# Design review: a nanobody against a gammaproteobacterial nucleotidyltransferase family protein

Target sequence: MLLNNNDKQTILDILDNDIKNNVELWAFGSRVNNRAHSGSDLDLVIKTKDDKPLDFKEFVDFKESLRESNIPFLVDVMDWNRIPESFKDNIKQQYEVLK

Starting nanobody: QVQLQESGGGLVQAGGSLRLSCAASERTFILFTMGWFRQGPGKEREFAAAINVRNGNTYYADSVKGRFTISRDNDKNTVYLQMNSLKPDDTAVYYCAASDTGLSEYLSSPEMYQYWGQGTQVTVSS

The two are predicted to dock like this:
């Protein structure tokens, strides 16, 4: 996966600060399937362990904190429990667990 | 809670134009992808256009490409759908929607949009 340790740690620190629920964080898309360059978007999905959607305020705060961070590329974040099953099937074909 | 409010619908003759507006909160406007869908009489809800909030990229259904233009006004937290060369087949309720994702290959699917406005009626007379 094309993601340096500093950017990964920044994401994980923001996740811990903004999201209270017990979650996994998965990466997918071009940075995981060897089709990325340094400017490629990072595609993330948050998967709650209780299988309930994220609290809306926490989710929006997380998106905003990522937008305002020093990460030099776009980070696109989704809630696993709010996307259709066909999209989940696509993510499951190739992903990496960040947390 | 995301609140989306459409306006600008109405009755227009074929060949005419309308501009639809969708007002959103500042956080919704800057953090989500905004889209327009429509549902004609006896039809399923179908994608019309979307704009990715972060990069400004726009996307159109083939049926409206070249006639409809999606745009945004950062000062008013509003997305517009300019509809030109209207045809009777464009008659529909038009819905504004917001999505968690900017992934272009999924923006035409209504299931990828978590938040929806109430809709505004557009009627195109022949």

The site on the target comprised a helical face (F56 to R67), a strand and its flanking loops (L74 to P84), and nearby F28, F87 and N90. The nanobody's CDR1 lay on the helix, CDR2 touched target L74, and CDR3 ran from the strand to target N90. All structures and binding effects here were computed, not measured, and may be mistaken.

## T101V, E111F and Q114E

In CDR3, T101 hydrogen-bonded to target D76 and touched M78, E111 rested on target P84, and Q114 bonded to the backbone of target R82. The mutant was far inferior to the start by the score. It could not be placed reliably, leaving the cause open, although valine lacks threonine's hydrogen-bonding hydroxyl.

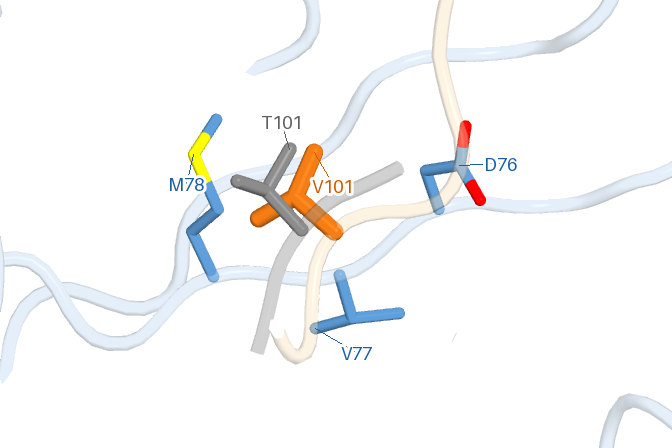
T101V beside target D76, V77 and M78, with the old side chain gray, the new one orange and target residues blue. Only one of the repeated predictions is pictured each time, with dashes for its possible hydrogen bonds; only those that persist from model to model count as bonds in the text.

## Y115W

Y115, at the end of CDR3, lay against target F56. The substitution was predicted to be beneficial and gave a new running best. Tryptophan kept that contact and also reached target R82, suggesting that its larger ring bridged helix and loop. Elsewhere, binder R54 gained a salt bridge to target D76, while binder L103 left target F28 and M78.

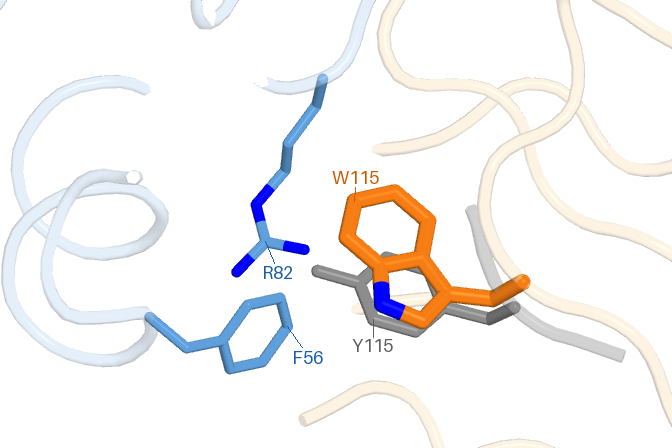
Y115W with target F56 and R82.

## D100N, G102Y and Q114D

D100 in CDR3 touched target F59 and M78 and hydrogen-bonded to the D79 backbone. The backbone of G102 bonded to target D76, and Q114 engaged target R82. Predicted binding was much weaker. None of the replacements kept those hydrogen bonds, a plausible cause that cannot be pinned on one substitution.

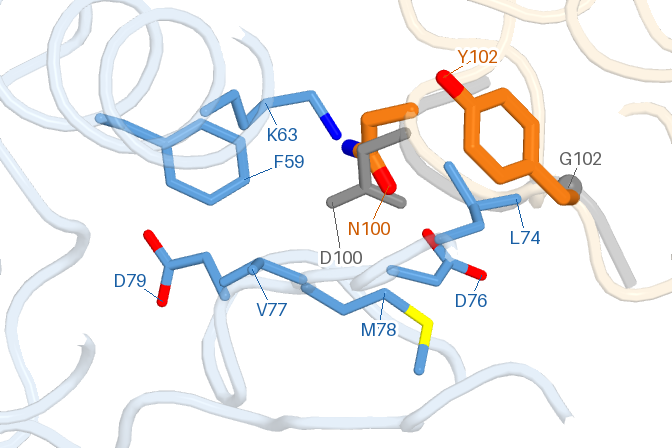
D100N and G102Y with target F59, D76, M78 and D79.

## R54K and D100I

R54 in CDR2 formed salt bridges with target D41, D43 and D76, while D100 held the target's D79 backbone. This mutant underperformed badly in silico. No dependable pose emerged, but isoleucine's inability to form a side-chain hydrogen bond may have contributed.

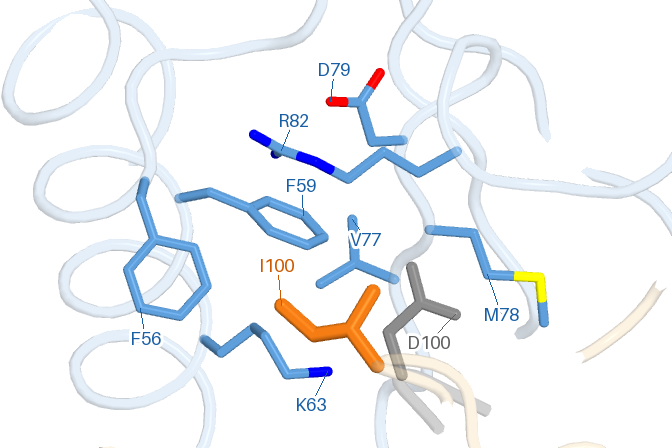
D100I near target F59, M78 and D79.

## R27Y and Y106S

R27 in CDR1 touched target V60 and paired with D61 and E64; Y106 in CDR3 lay on target F87 and hydrogen-bonded to N90. By the model, the mutant was less likely to bind. The pose shifted, with Y27 keeping only target V60 and S106 just grazing target F87. Lost charge pairing and lost aromatic packing could both have mattered.

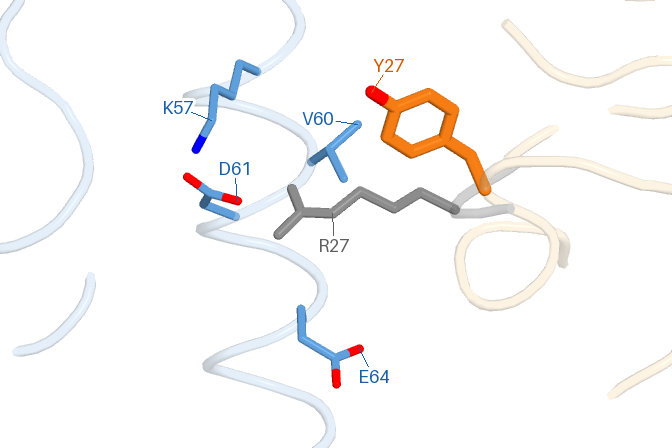
R27Y with target V60, D61 and E64.

## L31P, F32L and L103F

L31 and F32 in CDR1 covered the target helix between F56 and E64, and L103 in CDR3 touched target F87. The combination was predicted to be strongly deleterious. Its placement was too uncertain to interpret, though proline might have distorted CDR1.

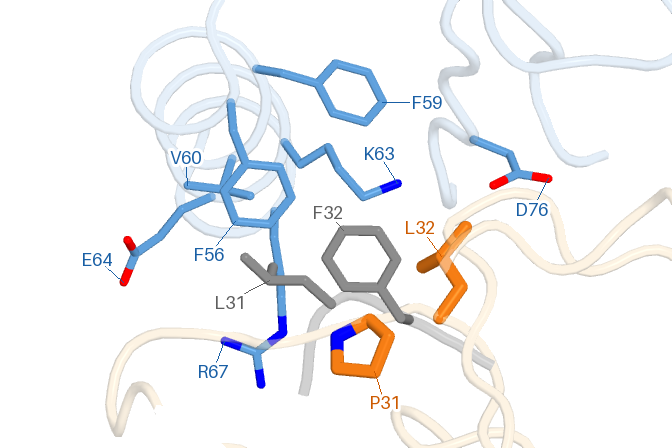
F32L and L31P laid onto the earlier design's pose, near target F56, V60, K63 and E64.

## F32L and L103M

F32 contacted target F56, F59, V60 and K63, and L103 met target F87. The pair was inferior by the score. M103 reached target F28, D43 and M78, but L32 only brushed target F56 and K63. The smaller residue at binder position 32 may have given up more packing than methionine supplied.

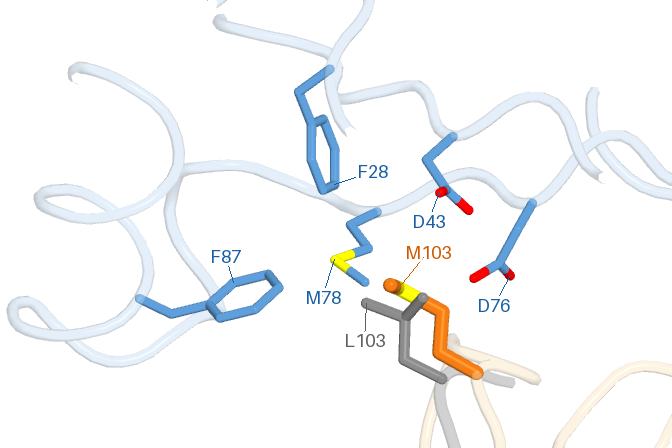
L103M among target F28, D43, M78 and F87.

## D100G and T101E

Both original residues hydrogen-bonded to the target strand, D100 at D79 and T101 at D76. The model made this mutant far less likely to bind. Those bonds disappeared, leaving G100 with a backbone bond to target K63 and E101 against target M78. Placing a carboxylate near target D76 may have added repulsion.

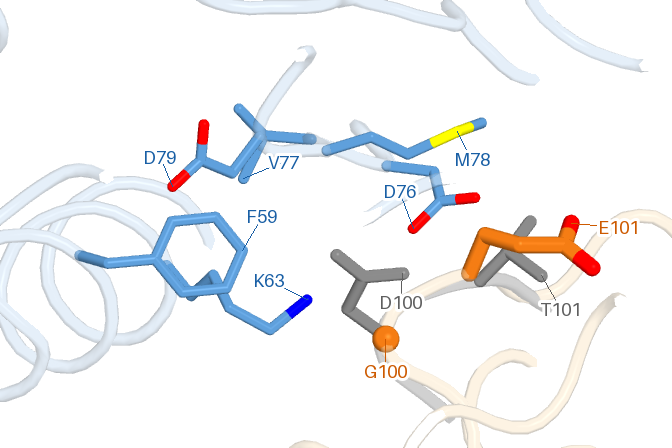
D100G and T101E with target K63, D76, M78 and D79.

## I30A, G102S and Q114G

I30 in CDR1 grazed target R67, G102 bonded to target D76, and Q114 to target R82. The mutant underperformed in silico. A30 made a backbone bond to target R67 and S102 kept the bond to target D76, but G114 had no lasting contact, making it a plausible, unproven source of the loss.

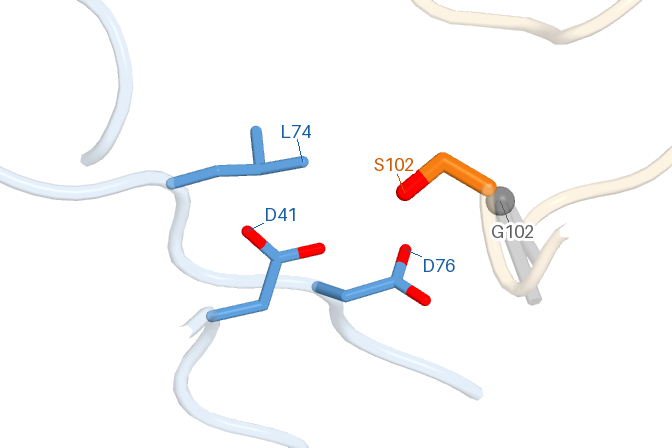
G102S near target D41, L74 and D76.

## W115R

W115 spanned target F56 and R82. With arginine there, predicted binding was far weaker. The model settled on no reliable pose; the substitution probably sacrificed aromatic packing while bringing a positive charge close to target R82.

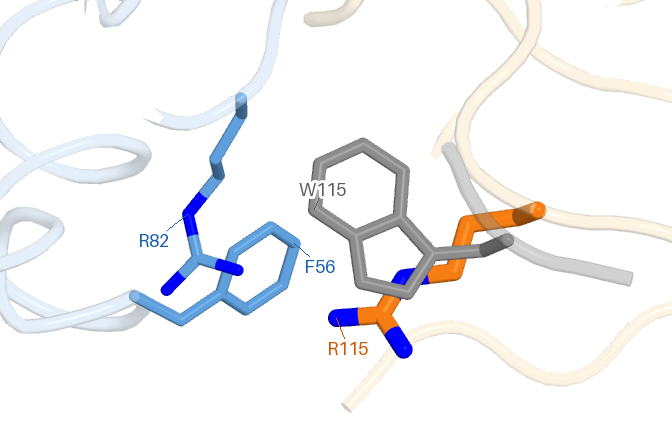
W115R with target F56 and R82.

## D100E, L107V and Q114N

D100 engaged target F59, M78 and D79, Q114 bonded to target R82, and L107, also in CDR3, made no consistent contact. The mutant outperformed the running best in silico and replaced it. E100 retained aspartate's contacts and added a salt bridge to target R82 and a backbone bond to target K63. N114 preserved its predecessor's bond, and V107 stayed off the interface. Glutamate's extra reach is the likeliest explanation, though it was not tested alone.

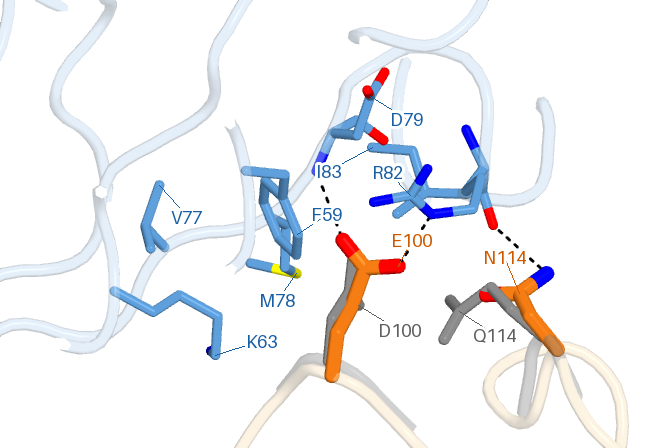
D100E and Q114N with target F59, K63, D79 and R82.

## F29L and M34I

Neither CDR1 residue touched the target consistently. The mutant was superior by the score, and both substitutions were carried forward. L29 and I34 also lacked steady contacts, so the interface does not explain the gain.

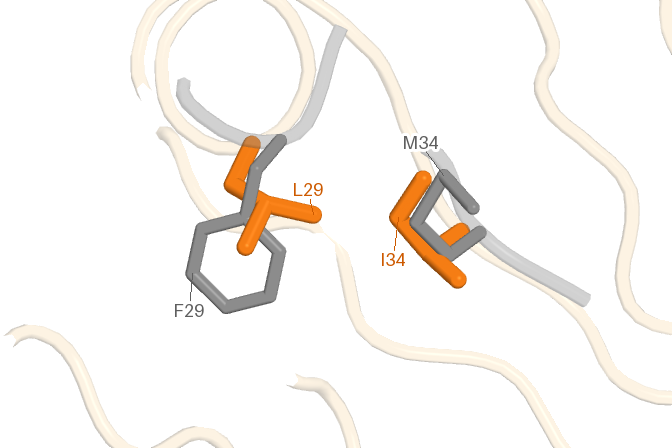
F29L and M34I, with no target residue close enough to draw.

## T28I

T28 in CDR1 had no lasting contact with the target. The substitution was predicted to be highly deleterious. I28 had none either, but neighboring R27 lost its packing on target V60 and its salt bridge to D61, and approached the positively charged target R67. Threonine may help hold the loop in shape.

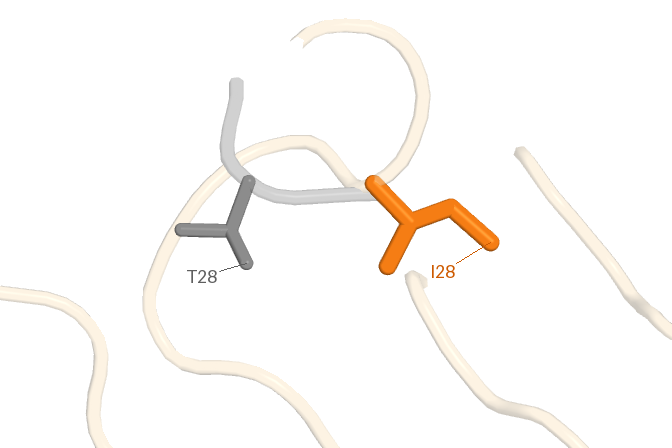
T28I, with no target residue near enough to show.

## E100R and Y106V

E100 bonded to the target's D79 backbone and paired with R82, while Y106 rested on target F87. Predicted binding became much weaker. No trustworthy pose was found, but repulsion from target R82 and loss of the tyrosine ring are both plausible causes.

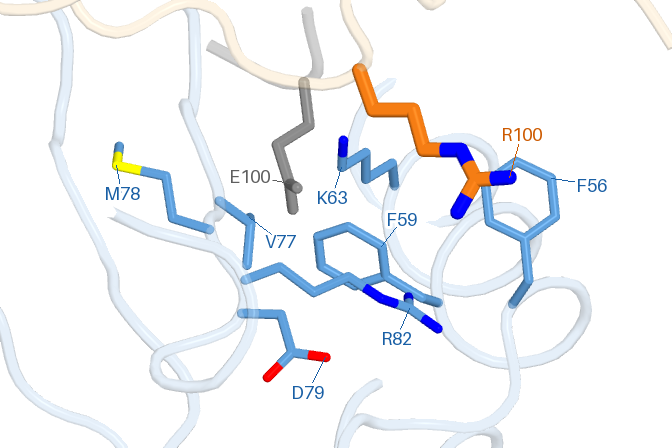
E100R near target F59, M78, D79 and R82.

## V53G and R54Q

In CDR2, V53 had no steady contact, while R54 touched target L74 and formed a salt bridge with D76. The mutant was more likely to bind, by the model, and became the running best. Q54 kept only target L74, while binder L31 gained a backbone bond to target K63 and packing on R67. The salt bridge was thus dispensable here, perhaps because the altered CDR2 let CDR1 settle on the helix.

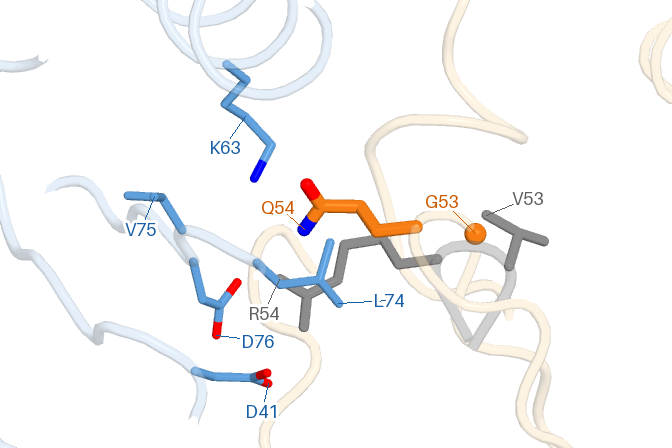
R54Q and V53G with target K63, L74 and D76.

## I30L

I30 now rested against target R67. The substitution was predicted to be about neutral and was not kept. Leucine made the same contact, suggesting that branching matters little here.

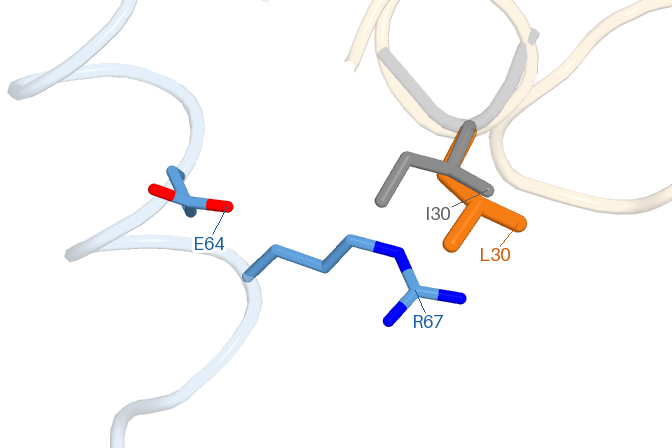
I30L beside target E64 and R67.

## L31T and G102Y

L31 contacted target K63, E64 and R67, and G102 bonded through its backbone to target D76. The mutant underperformed in silico. T31 touched only target V60 and K63, while Y102 kept the backbone bond and added packing on target L74 and D76. Binder I30, N55 and Y106 also lost contacts, so reduced helix coverage or crowding by tyrosine could be responsible.

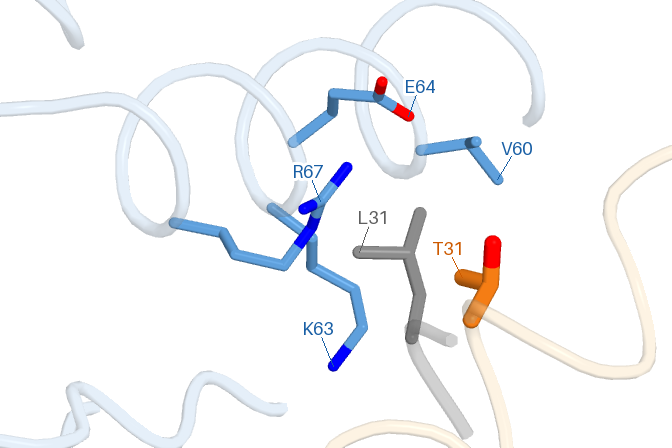
L31T with target V60, K63, E64 and R67.

## The best design: F29L, M34I, V53G, R54Q, D100E, L107V, Q114N and Y115W

The overall best was far superior to the start by the score, and its interface was modelled with confidence.

Final sequence: QVQLQESGGGLVQAGGSLRLSCAASERTLILFTIGWFRQGPGKEREFAAAINGQNGNTYYADSVKGRFTISRDNDKNTVYLQMNSLKPDDTAVYYCAASETGLSEYVSSPEMYNWWGQGTQVTVSS

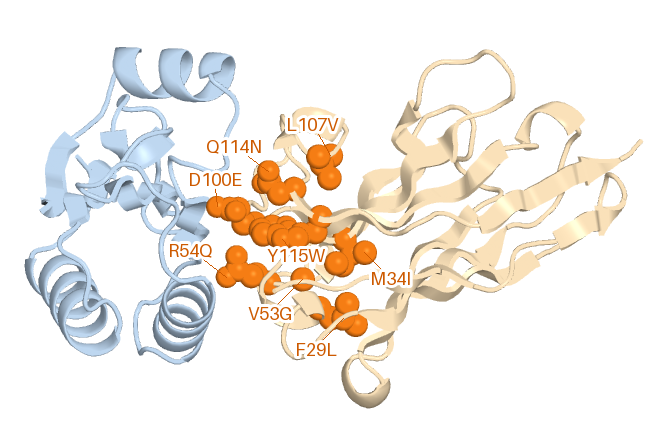
The final complex, with the target pale blue, the binder pale orange and side chains that differ from the start as orange spheres.

## What this target wants from a binder

The predictions favored a CDR3 that combined hydrogen bonds to the strand with hydrophobic packing. The clearest single gain was tryptophan at binder position 115, against target F56 and R82. They also favored an acid at 100, with glutamate reaching target R82; threonine at 101 for target D76; an amide at 114 for the target's R82 backbone; and L103 and Y106 on target F87. On the helix, the favored binder residues were R27, opposite target D61 and E64, and hydrophobic L31 and F32. Position 30 accepted isoleucine or leucine, and 54 needed no charge when paired with G53.

The predictions argued against arginine at 115 and isoleucine at 28, even though the latter made no steady contact. Mutants that removed the acid at 100, replaced G102, or shrank residues 31, 32 or 106 also fared worse, but each carried several substitutions, so those preferences are less certain.